Reading a nanobody interface on the homoaconitase small subunit

The starting design is a nanobody that rests its three CDR loops and part of its framework against a largely helical face of its target, the small subunit of a methanogen homoaconitase. Every structure and binding outcome here comes from computation, not experiment.

Target sequence: MDQIIRGRVWKFGDHIDTDVIIPGKYLRTTDMKVFAAHAMEGIDPDFSSNVRQGDIIVAGENFGCGSSREQAPLALKHAGISCVVARSFARIFFRNAINVGLPIIEADIECAQGDVCNIDLQQGKVRCGDKDYPGTKLPGFLLEILTDGGLVAHRKKLNTN

Starting nanobody: EVQLVESGGGLVQTGGSLRLSCTASGSSIAEFLLGWYRQVPGTQYELVAGINNLRDTLYEDSVKGRFTISRDNAKNTLYLQMNSLKPEDTGMYYCAGFDFEADKESWGQGTQVTVSS

Computed backbone of the complex, before any changes:
Amino acid sequence: MDQIIRGRVWKFGDHIDTDVIIPGKYLRTTDMKVFAAHAMEGIDPDFSSNVRQGDIIVAGENFGCGSSREQAPLALKHAGISCVVARSFARIFFRNAINVGLPIIEADIECAQGDVCNIDLQQGKVRCGDKDYPGTKLPGFLLEILTDGGLVAHRKKLNTN
Amino acid sequence: EVQLVESGGGLVQTGGSLRLSCTASGSSIAEFLLGWYRQVPGTQYELVAGINNLRDTLYEDSVKGRFTISRDNAKNTLYLQMNSLKPEDTGMYYCAGFDFEADKESWGQGTQVTVSS
């Protein structure tokens, strides 16, 4: 399945942790609207009101560090983020992103807030403006799971609040 | 390093059933993301079903309701129960796993499933 993701950039730095992505006080619910409404609240209080469906995040090292929170990639996905581009991801965030169906790609790119990038997950490529950047290809197994929307939506034991 | 070995393939008539097994050796697959792929001759590989370490599942639309993926971590084994088989299900079936700790993908050698009219 070919998929080109095109979106407007939200630029962040290194070590964006899961408390920044979705503060712990919002984890007491399973309401996806609550997660989306408070996405990235720890670093940009205007993010949820200004993000548009299809936007992308560009970040640095160790995106999604801190404690394991499936709610972190869920908040981003339901806020309308189509892909996260980071120089690296924390391993647990990477696993959780795959499970919830939030596309991710490792790449070292230069862009500004508001730039438009095109991401080809199959080819592992990112284009921002007129510049092309290589990204790390996901194994085909993981890419298929991402493009099918992840696995968490069908969890029979979700009543663990 | 994990070695995956599929079994249970064979020839079956339309409407029949098969149960595929994928047994792992070398290390535990309890924390792996696991799946079954198939390749119909002349086509690309397609994901048939996936299951994570928490037993959340995903099915390709054409097999949903007919196939069931499951795992038995004590036996280090992944299963695919295939019911109501159709000629379109004919293909080579592969077991695949991803170890998030090692950042490593593993594949089996495949088992042939042939569904006759």

Numbering runs sequentially along each chain and follows no antibody scheme. Binder L33, Y37, L47, A96 and F98 gather around target F141, while binder F100 lies against target F94, R95 and I98. Binder E31 and D56 form salt bridges with target R95 and R155, respectively, and binder N52 hydrogen-bonds to target N99. Each candidate changes the baseline, meaning the best design so far.

1. Q: Is D103F worth making in the binder? A: Probably, yes; a gain in binding is predicted. In CDR3, D103 has no steady partner, whereas F103 packs against target F94 and P139. Covering these nonpolar rings seems to outweigh two lost contacts, binder L33 with target L151 and binder F98 with target F141. D103F joins the baseline.

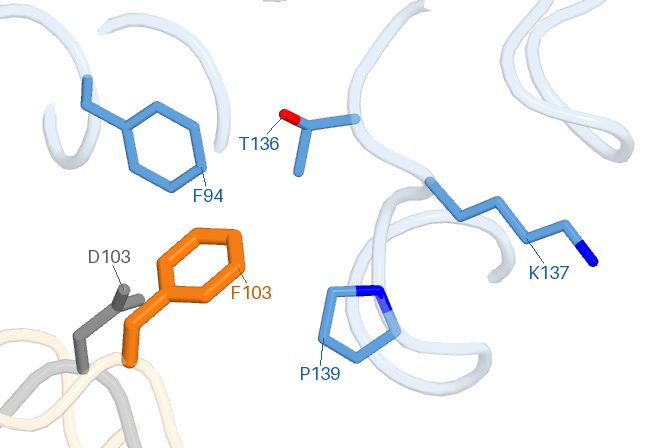
D103F near target F94 and P139, with the old side chain gray, the new one orange and target residues blue. Here and below, any dashes link polar atoms that lie close in one sampled model; the description keeps to bonds found in a majority of the models.

2. Q: Is N52T a gain, a loss or neutral for binding? A: A large predicted loss. Binder N52, in CDR2, hydrogen-bonds to target N99 and touches L151; with threonine, no reliable bound arrangement emerges. The shorter, branched side chain may be unable to reproduce the amide's bond. The baseline stands.

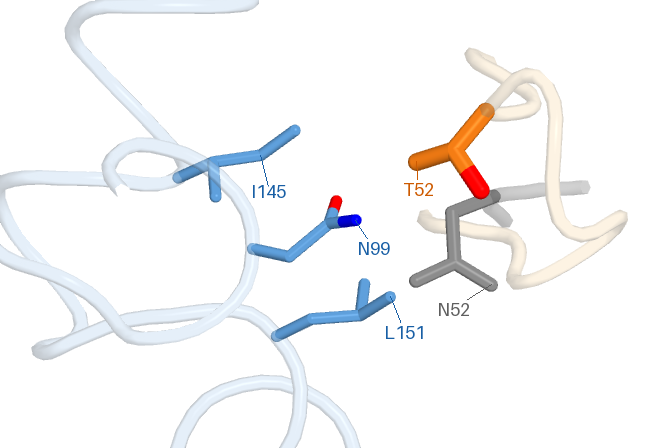
N52T beside target N99, I145 and L151.

3. Q: Is it true that N52D/G97S outperforms the baseline? A: No, it is predicted to fall far short, with no dependable docking. Aspartate keeps the shape of binder N52 but cannot donate a hydrogen bond to target N99. Serine adds bulk in CDR3, where G97 only grazes target F141. Either could be responsible, and neither is kept.

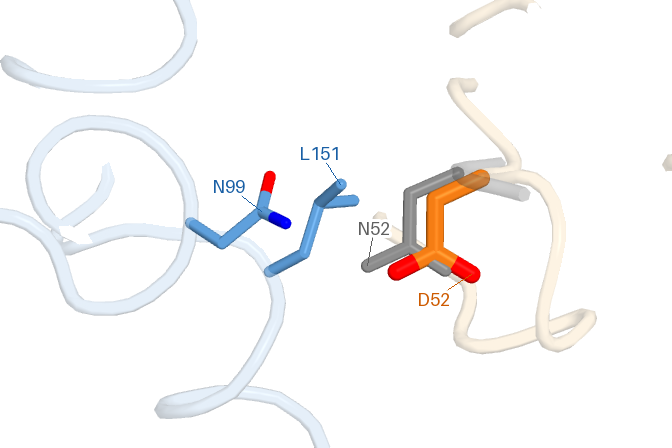
N52D beside target N99 and L151.

4. Q: Is L34F/L54D/E105N bad news for binding? A: Yes, predicted binding suffers badly, and the nanobody's placement becomes uncertain. Binder L34 in CDR1 and L54 in CDR2 merely brush target F141 and R155, respectively. Binder E105 in CDR3 lies against target P139 and hydrogen-bonds to the F141 backbone, which asparagine may be too short to reach. The causes cannot be separated, and all three changes are dropped.

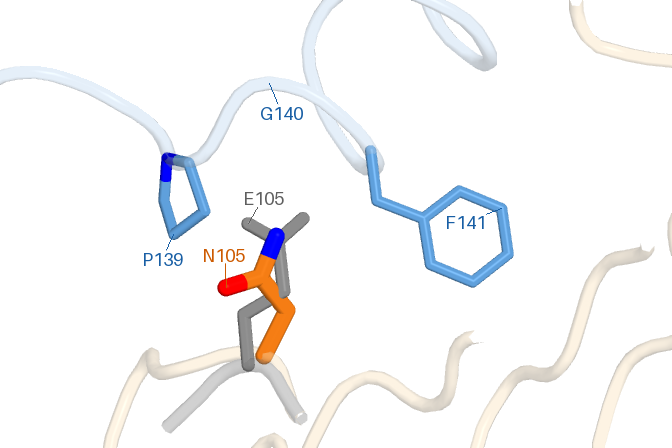
E105N laid onto the baseline pose, near target P139, G140 and F141.

5. Q: Would E31D/A102T/E105D pay off? A: Probably not; binding is predicted to fall sharply, with no trustworthy pose. Binder E31 in CDR1 forms a salt bridge and a backbone hydrogen bond with target R95, while A102 in CDR3 has no regular contact. Both aspartates retain charge but lose length, so reach toward target R95 or the F141 backbone may matter. The baseline stays.

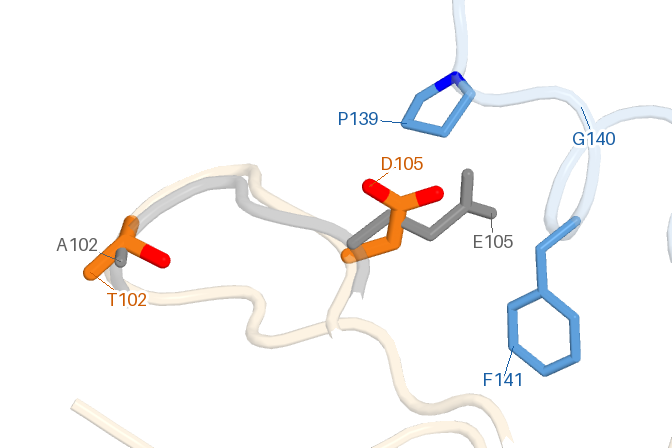
E105D and A102T, with target P139, G140 and F141.

6. Q: How should G50P/N52H/L54M be labelled: gain, loss or neutral? A: A large predicted loss, without a convincing complex. Of these binder CDR2 residues, G50 and L54 only skim target L151 and R155, respectively. Replacing N52, the partner of target N99, is a plausible cause given N52T, though it is not isolated here. The candidate is set aside.

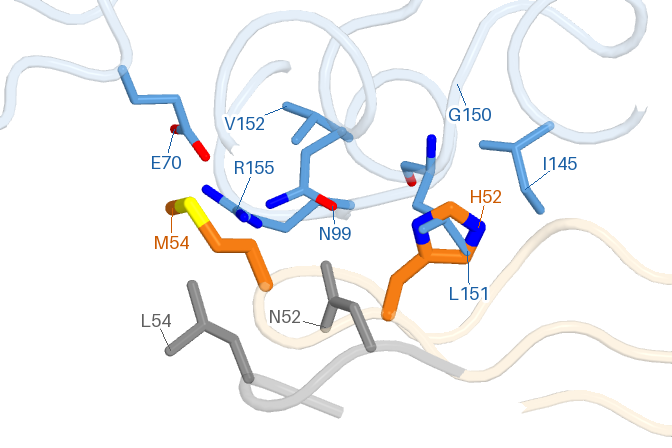
L54M and N52H laid onto the baseline pose, near target N99, L151 and R155.

7. Q: Does G50P/F100Y outperform the baseline? A: Yes, it is predicted to bind better. Binder P50 packs against target F141 and I145, apparently filling space that glycine leaves empty. In CDR3, Y100 keeps target F94 and R95 while exchanging I98 for L142, and binder L58 picks up target H154. Credit cannot be divided, but proline is evidently tolerated in this setting. Both changes enter the baseline.

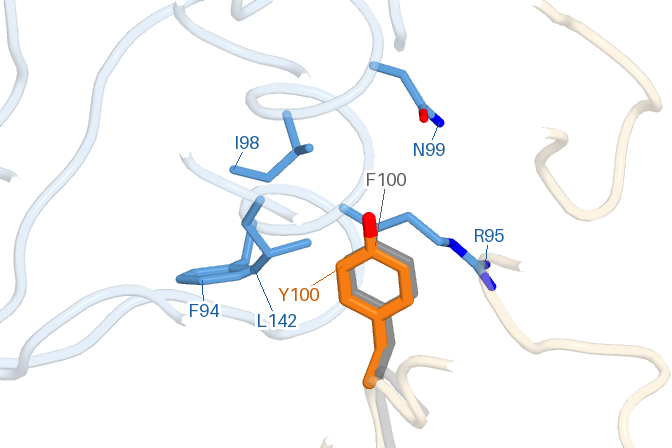
F100Y among target F94, R95, I98 and L142.

8. Q: Does A30S/N53H/L54Q spell trouble for binding? A: No, predicted binding rises. In the binder's CDR2, H53 rests against target R95, which asparagine hardly reaches. Q54 hydrogen-bonds to target R155, where leucine only brushes E70 and R155, so a polar side chain plausibly suits this charged edge. Binder position 30 has no steady contact before or after. All three carry forward, their shares unresolved.

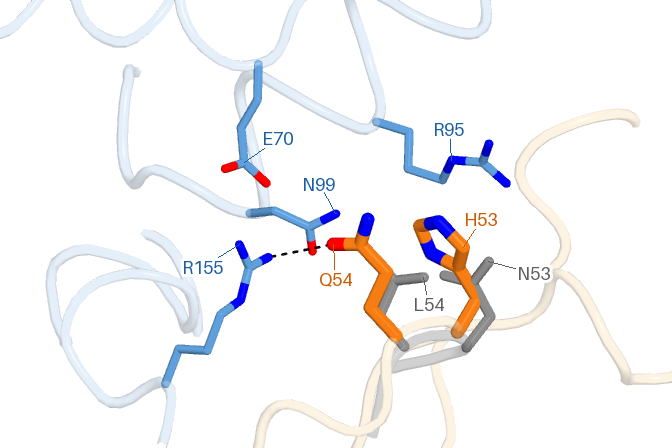
L54Q and N53H near target E70, R95 and R155.

9. Q: Is L33F/D56L worth adopting? A: Probably not; a steep drop in binding is predicted, and no secure pose is found. Phenylalanine may crowd the spot where binder L33, in CDR1, meets target F141. In CDR2, D56 touches target L151 and forms a salt bridge with R155, which leucine cannot do. Either might explain the drop, and the baseline holds.

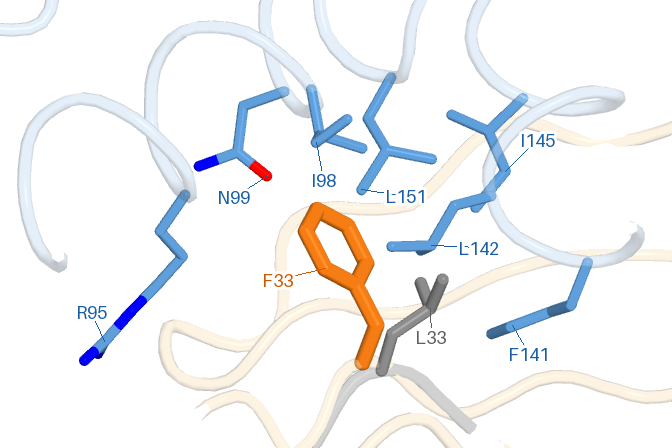
L33F near target I98, F141, L142 and I145.

10. Q: Gain, loss or neutral for E31Q/P50E/F98P? A: A large predicted loss, with the binder no longer reliably placed. Q31 lacks the charge that pairs with target R95. E50 brings charge to where proline meets nonpolar target F141, I145 and L151. P98 removes the CDR3 aromatic ring lying against target P139 and L142. Each is a possible cause, and none is retained.

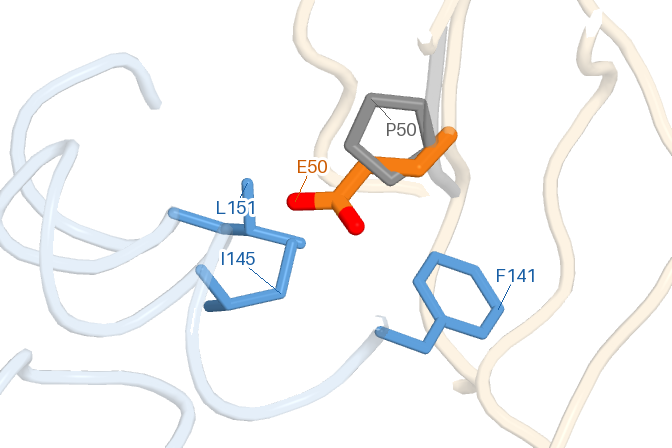
P50E laid onto the baseline pose, beside target F141, I145 and L151.

11. Q: Is it fair to say G97A beats the baseline? A: No, predicted binding is about level. Like glycine, alanine at this binder CDR3 position only grazes target F141. The backbone hydrogen bond between binder E101 and target R91 disappears at little apparent cost. The baseline keeps G97.

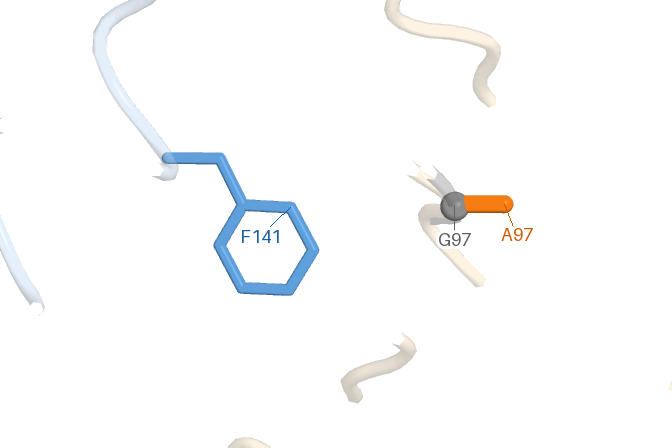
G97A beside target F141.

12. Q: Is L33I/A96P/G97A bad for binding? A: Yes, much weaker binding is predicted. Binder I33 extends its contacts from target F141 to R95, I98 and L142, while positions 96 and 97 stay by F141. Binder H53 gains a hydrogen bond to target R95, and binder F98 reaches target F94 and F141. However, binder L47 and P50 lose target F141, and binder Y100 loses target L142. These shifts do not clearly explain so large a fall. Since G97A alone is neutral, suspicion rests on the other changes or the combination. All are discarded.

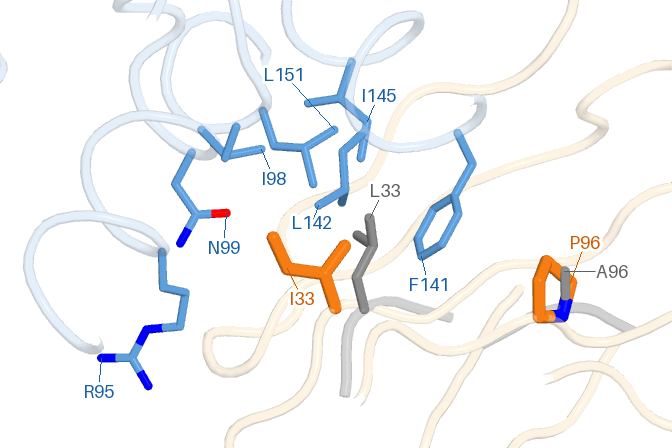
L33I and A96P near target R95, I98, F141 and L142.

13. Q: Is there a case for N52R/L58F? A: Probably not; binding is predicted to fall heavily, and no credible docking remains. Long, charged arginine may not fit where binder N52 meets target N99 and L151. Phenylalanine also enlarges binder L58, the CDR2 contact with target D148 and H154. The result fits a preference for N52 without isolating it. The baseline is unchanged.

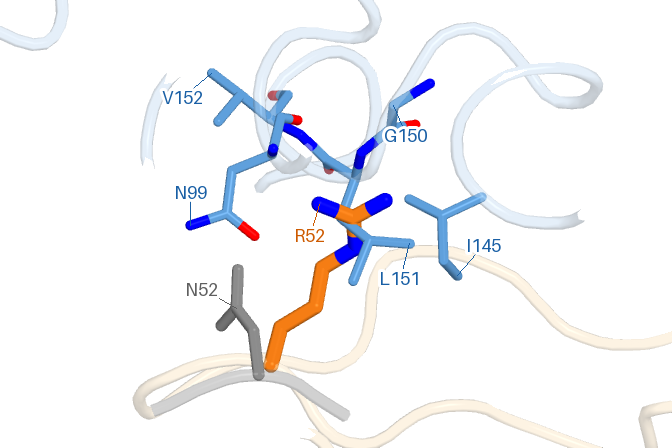
N52R laid onto the baseline pose, near target N99, I145 and L151.

14. Q: Which label fits Y100F/E101D/E105D: gain, loss or neutral? A: A predicted loss. In the binder's CDR3, F100 keeps tyrosine's partners and adds target I98. D101 trades a backbone hydrogen bond with target R91 for a salt bridge. Position 105, by now only lightly touching target P139 and F141, loses the latter. The contacts offer no clear explanation, and the baseline stays.

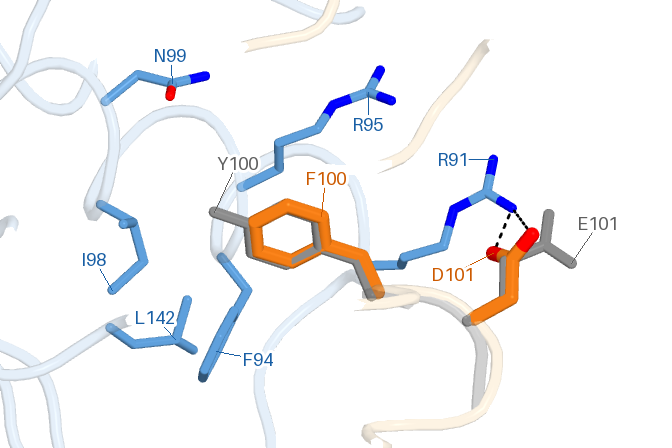
Y100F and E101D near target R91, F94, R95 and I98.

15. Q: Does G35F/E101Q/F103H improve on the baseline? A: No, it is predicted to do far worse and has no well-defined pose. F35 puts a bulky ring in the binder's CDR1, where glycine just brushes target F141. Q101 removes a negative charge beside target R91. H103 is more polar than the phenylalanine lying on target F94, T136 and P139. Any could contribute, and none carries forward.

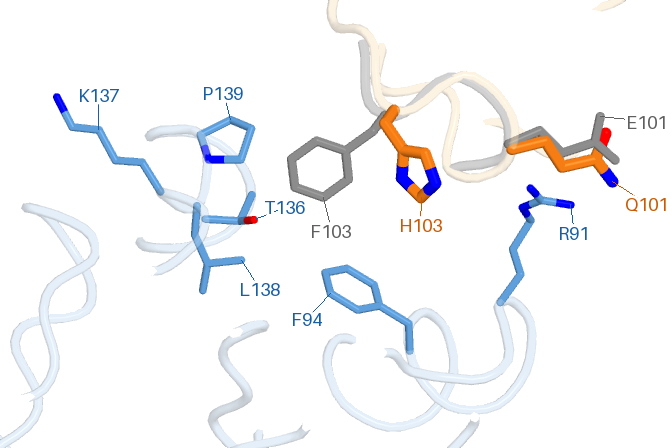
F103H and E101Q laid onto the baseline pose, near target R91, F94 and P139.

16. Q: Should L34G/L58P/Y100D worry us? A: Yes, predicted binding drops greatly, leaving no reliable complex. Binder L34 scarcely meets target F141, but glycine could loosen the nanobody's core. Proline may distort the backbone where binder L58 meets target D148 and H154. D100 replaces the binder ring against target F94, R95 and L142 with a small charged group. With the cause unresolved, the baseline remains.

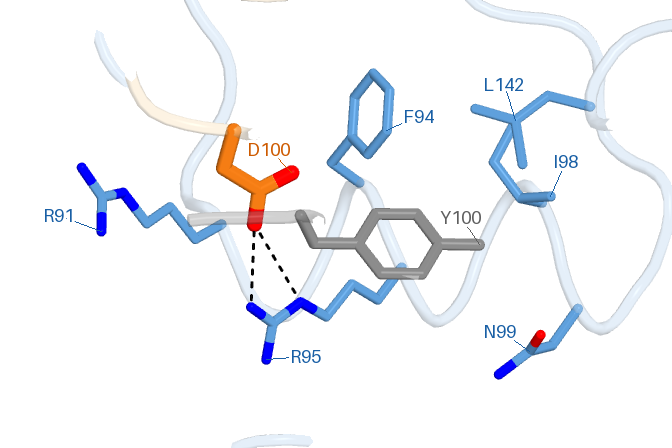
Y100D among target F94, R95, I98 and L142.

The best design overall is candidate 8, carrying A30S/G50P/N53H/L54Q/F100Y/D103F. It is predicted to bind far better than the starting design, with a confidently modelled interface.

Final nanobody: EVQLVESGGGLVQTGGSLRLSCTASGSSISEFLLGWYRQVPGTQYELVAPINHQRDTLYEDSVKGRFTISRDNAKNTLYLQMNSLKPEDTGMYYCAGFDYEAFKESWGQGTQVTVSS

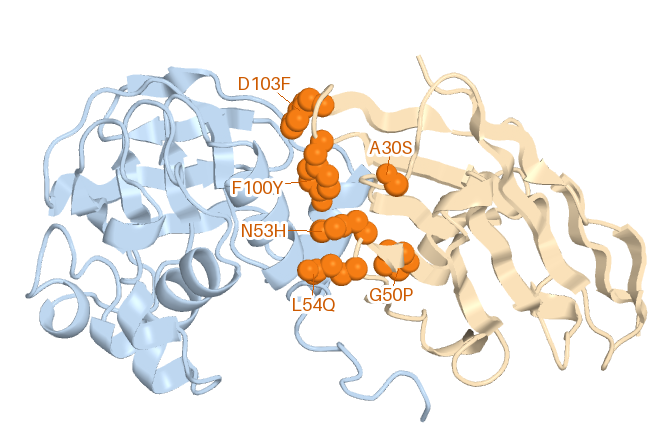
The final complex, with the target pale blue, the binder pale orange and side chains that differ from the start as orange spheres.

The predictions favor a close nonpolar fit around target F141, supplied by binder L33, Y37, L47, P50 and A96. They also favor aromatic binder residues at 98, 100 and 103 over the patch formed by target F94, P139 and L142. The two improvements that stand on firmest contact evidence involve new nonpolar packing, but only D103F earns its predicted gain in isolation.

Around this center, the favored design offers polar partners: binder N52 for target N99, E31 and H53 for target R95, E101 for target R91, and Q54 and D56 for target R155. Binder L58 covers target D148 and H154.

Above all, the predictions argue against replacing N52, since every candidate that does so fares much worse. More tentatively, because these changes come in groups, they discourage added bulk at binder positions 33 to 35, charge at 50 or 100, and shortening or neutralizing the acidic residues that face the target's arginines. Extra contacts alone do not guarantee a predicted gain.